A methionine in a loop, flanked by a phenylalanine and a lysine from the same stretch, is the most distinctive residue of this site on a plasmid stabilization system protein from Pasteurellaceae. The binder is an 86-residue minibinder. All structures here are computed, and the effect of each edit is inferred from a predicted interface rather than measured.

Target sequence: MVPEMPPKKYVVSPQAHTNLENIFLNVAFYTCSYQSSEKLFDELFGTFELLALFPTMGIKGNLNGTREFYKRGYRIVYEVQDEYVIILAVLHCKQNIHKE

Starting binder: MLKIEIYKLAGNNYAVAVTDDNGNQWIFELDEDGDFLQAFLIEAGEEEGKIIPIDDDKLPEDFKDEKDKEIAKKAKKAFEEYKKKQ

Modelled complex:
């Protein structure tokens, strides 16, 4: 592989970091399994790497300059910068009103 | 003719990107066994990716579009060769 430019990297914002910690704890609580939380984290972080490689995979978000990507029922809100992708938030896609 | 790139992701999943001469890019996410998890197409000049539908998300034959099947078969073959070298 001879890239003319290296792939972009990603960073996780303080808000997204808080989101991820809460997700980890909630999943571990409801499943009684730290392994379930660890597996979900592996998939989410793999998705962050994928978005850094291919920033236009996500759809344009409602806020100017943001994009969104959906994984495992989570909405990943991110922003594309010149040298990196910023993961701004990781939110559970709730269909509570639709189903409940 | 086709450029195929393979990236290892966290969690032992992989991305296989296939780019044609026109700049269209298929991006497949595979698990470590080579089963397809998700697939996306970024057409040349487009600003968003779109989901490529797959019925059961496991085999290249499960893609509905014939071009997508062709590309998925090449992606899976490249992934299998990559894994043999690991």
């Amino acid at each position: 592989m001879v890239p003319e430019m290296p792939p972009k990297k990603y960073v996780v914002s303080p808000q997204a970091h808080t989101n991820l910690e809460n997700i980890f704890l909630n999943v571990a609580f409801y499943t009684c399994s730290y392994q379930s939380s660890e597996k979900l984290f592996d998939e989410l972080f793999g998705t962050f790497e994928l978005l850094a490689l291919f920033p236009t995979m996500g759809i344009k978000g409602n806020l100017n300059g943001t994009r969104e990507f959906y994984k495992r029922g989570y909405r990943i809100v991110y922003e594309v910068q010149d040298e990196y992708v910023i993961i701004l938030a990781v939110l559970h896609c709730k269909q509570n009103i639709h189903k409940e | 003719m086709l450029k195929i790139e393979i990236y290892k992701l966290a969690g032992n999943n992989y991305a296989v990107a296939v780019t044609d001469d026109n700049g269209n890019q298929w991006i497949f996410e595979l698990d470590e066994d080579g089963d397809f998890l998700q697939a996306f197409l970024i057409e040349a000049g487009e600003e968003e990716g779109k989901i490529i539908p797959i019925d059961d998300d496991k085999l290249p034959e499960d893609f509905k579009d014939e071009k997508d099947k062709e590309i998925a078969k090449k992606a899976k073959k490249a992934f299998e060769e990559y894994k043999k070298k690991q």

The target presents F54, T56, M57, I59 and K60 from the loop, F45, E49, L50 and L53 from a helix, and R67, F69 and K71 from strands. The binder meets them with its own strands and loops. Each round applies edits to the incumbent, the best binder so far.

## Round 1

Should L9->M + N13->G + I27->F be adopted, the target is predicted to be held far more weakly. In the incumbent, strand residue I27 packs against target F54 and M57, while L9 and N13 only graze the target helix. The variant cannot be placed reliably, so there are no new contacts to examine. An aromatic ring may crowd position 27, but any of the edits could be responsible.

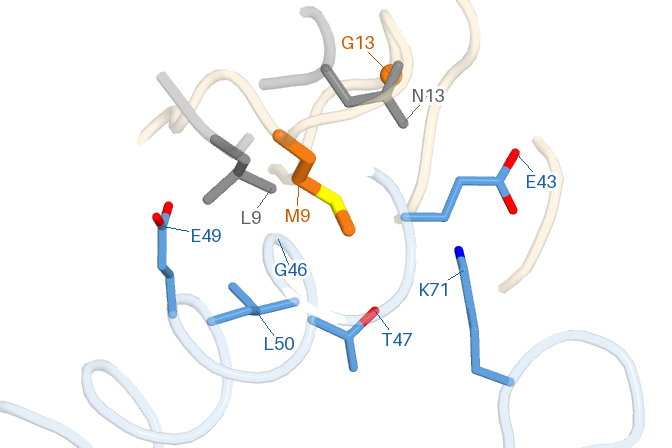
L9->M and N13->G near target E43, G46, E49 and L50, with old side chains in gray, new ones in orange and target residues in blue. In every panel, a dashed line is a polar contact in that particular model; the text follows the consensus of the predictions, so the two can differ.

## Round 2

Predicted binding, given A15->Q + E29->Q + I42->T, drops steeply. These strand edits enlarge an alanine beside target L50, neutralize the salt-bridge partner of target K71, and make a side chain resting on target M57 more polar. Each is a plausible cost, but no dependable arrangement of the complex emerges to distinguish them.

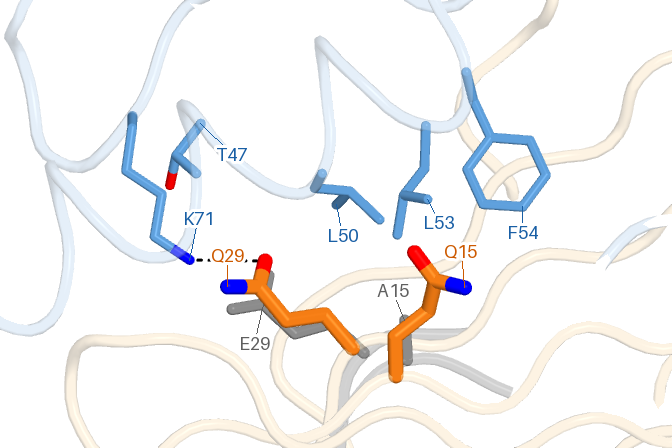
E29->Q and A15->Q near target L50, F54 and K71.

## Round 3

The predicted effect of I42->V + E47->K + E48->R on binding is a reduction. The binder's loop glutamates both lie against target K60, E47 forming a salt bridge and E48 a hydrogen bond to its backbone. The basic replacements lose these contacts, keeping only the backbone hydrogen bond from position 47 to target R67, and V42 no longer packs on target M57. Positive charge probably suits this basic patch poorly.

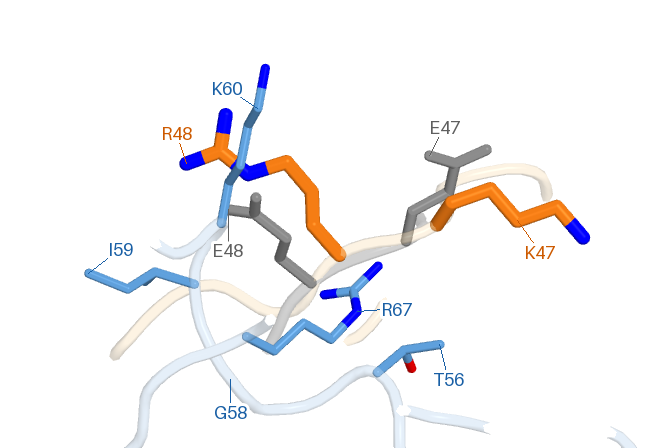
E48->R and E47->K near target I59, K60 and R67.

## Round 4

Were the binder to take on E5->R + G11->A + A17->R, the expected result would be a large loss of binding. Both new strand arginines form salt bridges with target E4, and loop residue A11 packs on target D42. However, binder A10 leaves target F45 and binder Q25 leaves target F54. The long arginine at 17, which replaces a compact contact with that same F54, may disturb its neighbors.

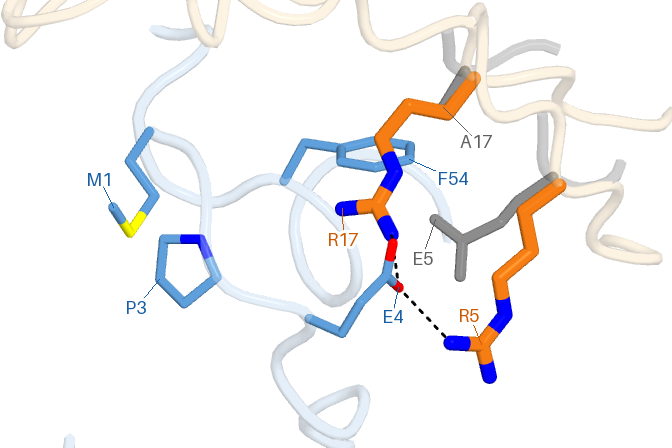
A17->R and E5->R near target E4 and F54.

## Round 5

Should L9->T + F40->Y + G49->I be adopted, the modelled hold on the target becomes much weaker. T9 only brushes the target helix, while strand residue Y40 keeps its packing on target M57 and F69 and adds a hydrogen bond to target K71. I49 trades the glycine's backbone hydrogen bond with target T56 for nonpolar contact. Binder E47 and E48 also lose their hydrogen bonds to the target, suggesting that the bulky isoleucine displaces their loop.

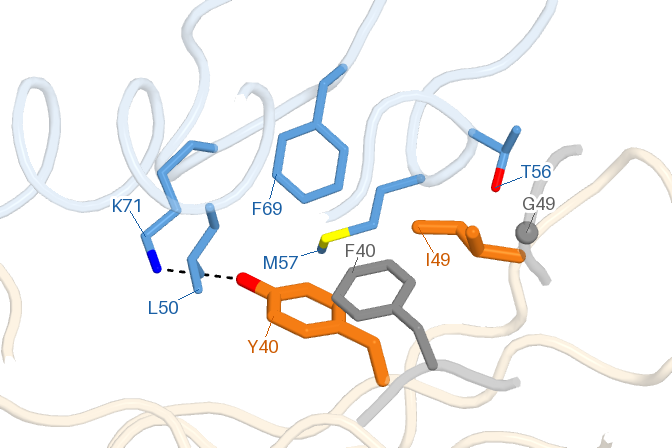
F40->Y and G49->I near target T56, M57, F69 and K71.

## Round 6

Computed binding, given Y7->V + E47->Q + G49->Y, falls. On the first strand, V7 keeps target L53 but loses target F54. Neutral Q47 gives up both the salt bridge to target K60 and the backbone bond to target R67. Y49 packs on target T56 and M57 without the glycine's hydrogen bond, and binder E48 again loses its contacts, consistent with limited room at 49.

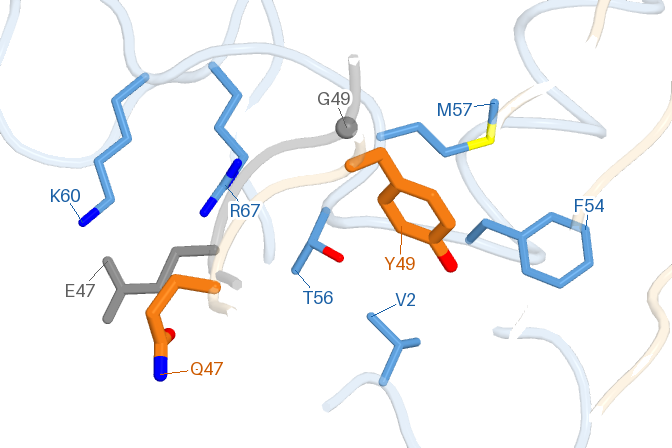
G49->Y and E47->Q near target T56, M57, K60 and R67.

## Round 7

The effect of F40->K + D55->R + D56->L on predicted binding is roughly neutral, and the incumbent stays. K40 packs on target M57 and F69 as the phenylalanine did, presumably through its hydrocarbon stem, so a ring appears dispensable here. Binder loop positions 55 and 56 make no persistent target contact before or after.

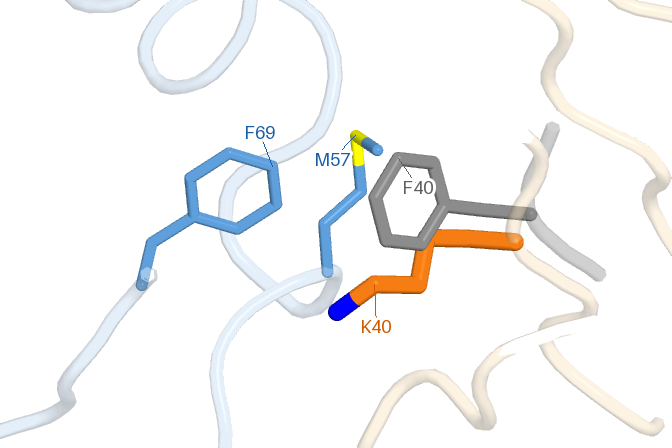
F40->K near target M57 and F69.

## Round 8

Were the binder to take on A10->S + F40->W + E47->D, the predicted result would be an improvement in binding. Loop residue S10 loses the alanine's packing on target F45, but adds a hydrogen bond to target E49 alongside the existing backbone one. The broad ring of W40 reaches target L50 as well as M57 and F69. The shorter D47 no longer packs on target K60, yet forms salt bridges with both K60 and R67. The credit cannot be divided, and all three edits enter the new incumbent.

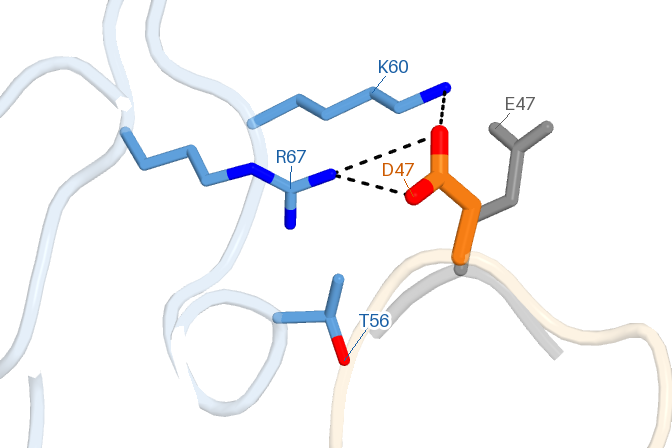
E47->D near target T56, K60 and R67.

## Round 9

Should Q25->M + E48->H + K69->R be adopted, the target is expected to be held about equally tightly. Strand residue M25 packs on target F54 just as the glutamine did, and binder helix position 69 stays clear of the target. H48 gives up the packing on target I59 and the hydrogen bond to target K60, which suggests that the glutamate contributes little. The incumbent is retained.

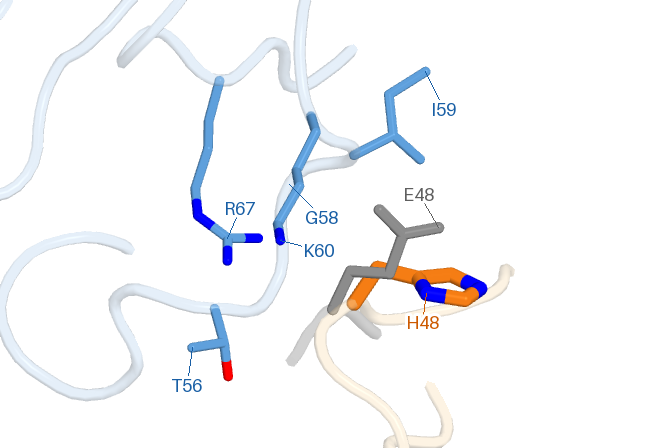
E48->H near target I59, K60 and R67.

## Round 10

Modelled binding, given E5->F + L9->A + A17->R, drops sharply. F5 removes a like-charge pairing with target E4 but makes no lasting contact, and A9 no longer grazes target L50 or L53. R17 packs on target F54 while binder Q25 loses that contact, as in round 4, and binder W40 leaves target L50. The repetition supports the idea that arginine crowds this hydrophobic patch.

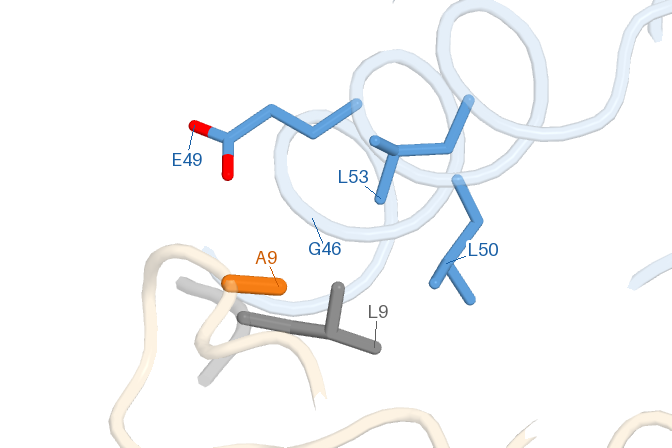
L9->A near target G46, E49, L50 and L53.

## Round 11

The computed effect of A17->V + E29->F + I42->V, judged against the incumbent, is a reduction in binding. V17 and V42 preserve the packing on target F54 and M57, respectively, while F29 rests on target K71 without a salt bridge. New packing appears along the target helix, but binder W40 loses target L50 and binder D47 loses its salt bridge to target R67. The extra nonpolar contact apparently fails to compensate.

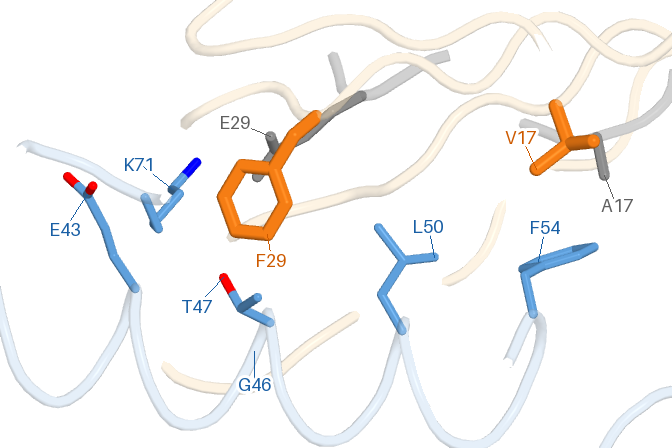
E29->F and A17->V near target L50, F54 and K71.

## Round 12

Were the binder to take on Y7->L + G11->A + A15->Q, the expected result would be a severe loss of binding. The incumbent's Y7 covers target L53 and F54, while G11 and A15 lie close to target D42 and L50. As in round 2, a variant containing Q15 has no reliable placement. Space there may be tight, although A11 has also featured in a large predicted loss.

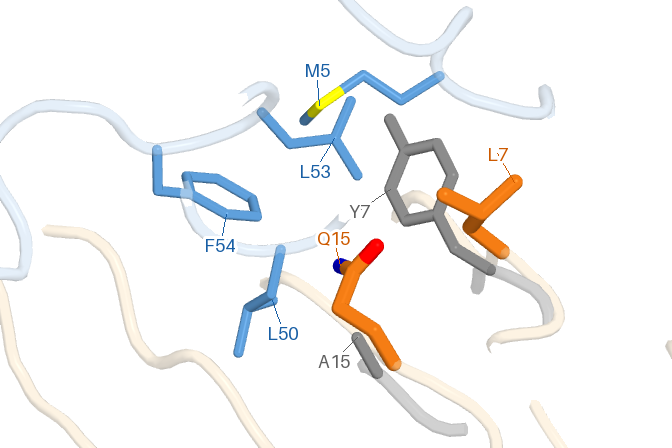
Y7->L and A15->Q near target L50, L53 and F54.

## Round 13

Should S10->A + I42->A + D47->K be adopted, the target is predicted to be held more weakly. A10 regains target F45 at the expense of the serine's extra hydrogen bond to target E49, and A42 no longer reaches target M57. K47 loses the salt bridges to target K60 and R67, in keeping with the charge mismatch suspected in round 3.

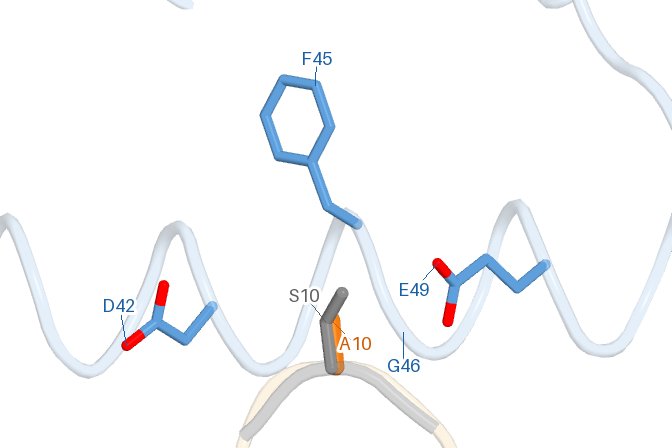
S10->A near target F45 and E49.

## Round 14

Expected binding, given K3->E + Q25->V + I27->Q, falls a long way. Binder position 3 remains out of contact, V25 loses target F54, and Q27 keeps F54 but loses target M57. Binder L9 and A15 gain packing, but I42 and W40 lose some and D47 loses its salt bridge to target R67. A polar amide at 27 probably fits poorly between the target's phenylalanine and methionine.

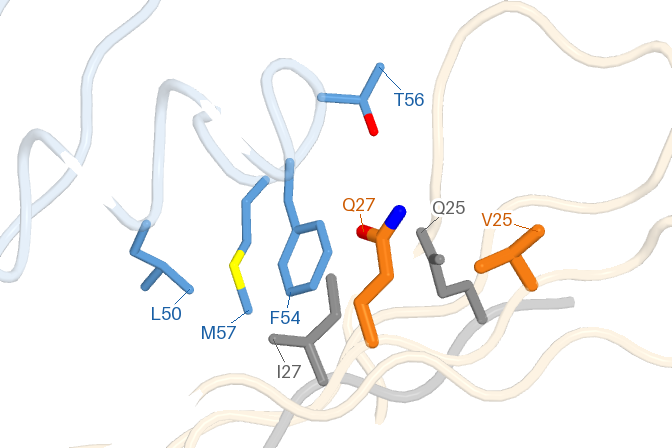
I27->Q and Q25->V near target F54 and M57.

## Round 15

The predicted effect of A15->K + I27->L + E29->Y on binding is a large reduction. The edits put a long charged chain beside target L50, reshape the contact with target F54 and M57, and remove the acid facing target K71. The complex cannot be modelled with confidence, so even the conservative leucine cannot be judged separately.

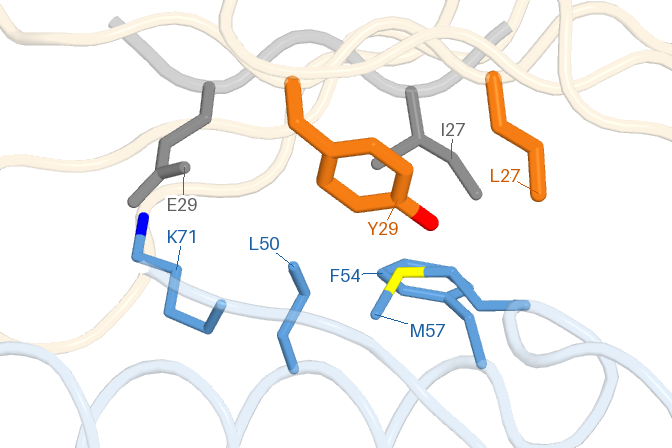
E29->Y and I27->L near target F54, M57 and K71.

## Round 16

Were the binder to take on Y7->H + E48->H + G49->A, the modelled result would be an improvement in binding. H7 keeps target L53 but loses F54, and H48 packs on target I59 without the hydrogen bond to K60. A49 loses the backbone bond to target T56, but keeps the one to M57 and now packs on that residue too. A methyl group may fit where isoleucine and tyrosine seemed too bulky, though no variant isolates it.

Elsewhere, binder S10 gains target F45 and W40 gains target K71, while I42 leaves target M57 and D47 loses its salt bridge to target R67. All three edits pass into the new incumbent.

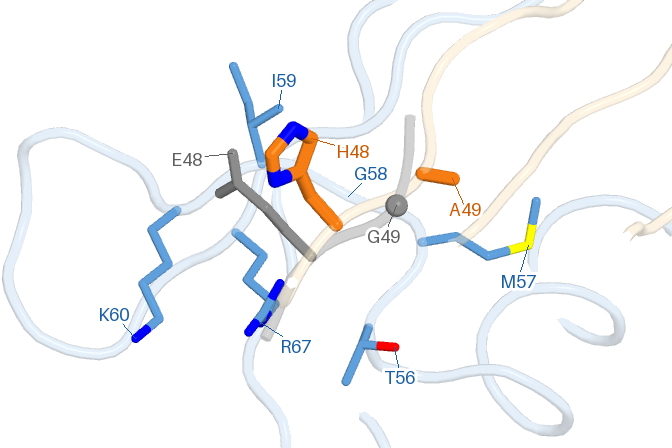
E48->H and G49->A near target T56, M57, I59 and K60.

## Round 17

Should A17->G + D56->E + K76->L be adopted, the predicted hold on the target stays about level. G17 merely brushes target F54, but binder E5 now packs there and binder I42 returns to target M57, perhaps compensating. Binder positions 56 and 76 stay away from the interface. The incumbent is unchanged.

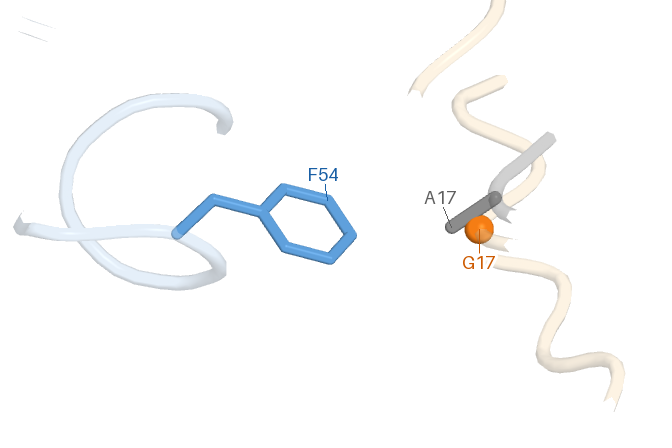
A17->G near target F54.

## The final design

The best design overall comes from round 16 and carries Y7->H + A10->S + F40->W + E47->D + E48->H + G49->A. Its interface is modelled with confidence, and its predicted binding is far better than that of the starting binder.

Final binder: MLKIEIHKLSGNNYAVAVTDDNGNQWIFELDEDGDFLQAWLIEAGEDHAKIIPIDDDKLPEDFKDEKDKEIAKKAKKAFEEYKKKQ

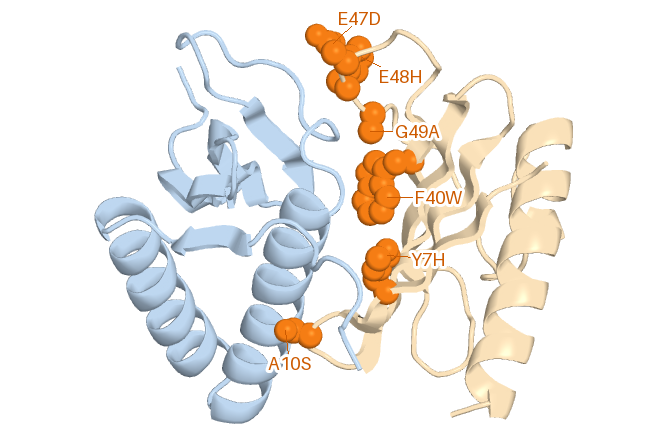
The whole final complex, with the target in pale blue, the binder in pale orange and the side chains that differ from the start as orange spheres.

## What the target wants

The predictions favor close packing around target F54 and M57. Binder I27 spans both, A17 and Q25 support the phenylalanine, and A49 meets the methionine with both backbone and side chain. Position 40 suits a large side chain, with tryptophan covering target L50, M57, F69 and K71. Binder H7 and H48 extend the packing to target L53 and I59.

Around this core, the predictions favor acids at binder 29 and 47, facing target K71 and K60, and a small hydrogen-bond donor at binder 10, facing target E49. They disfavor a positive charge at 47, arginine at 17, and bulky side chains at 15 or 49. Every variant that replaces binder L9, G11, I27, E29 or I42 is also predicted to bind more weakly. Because edits always come in groups, these preferences are inferences, firmest where the same pattern recurs.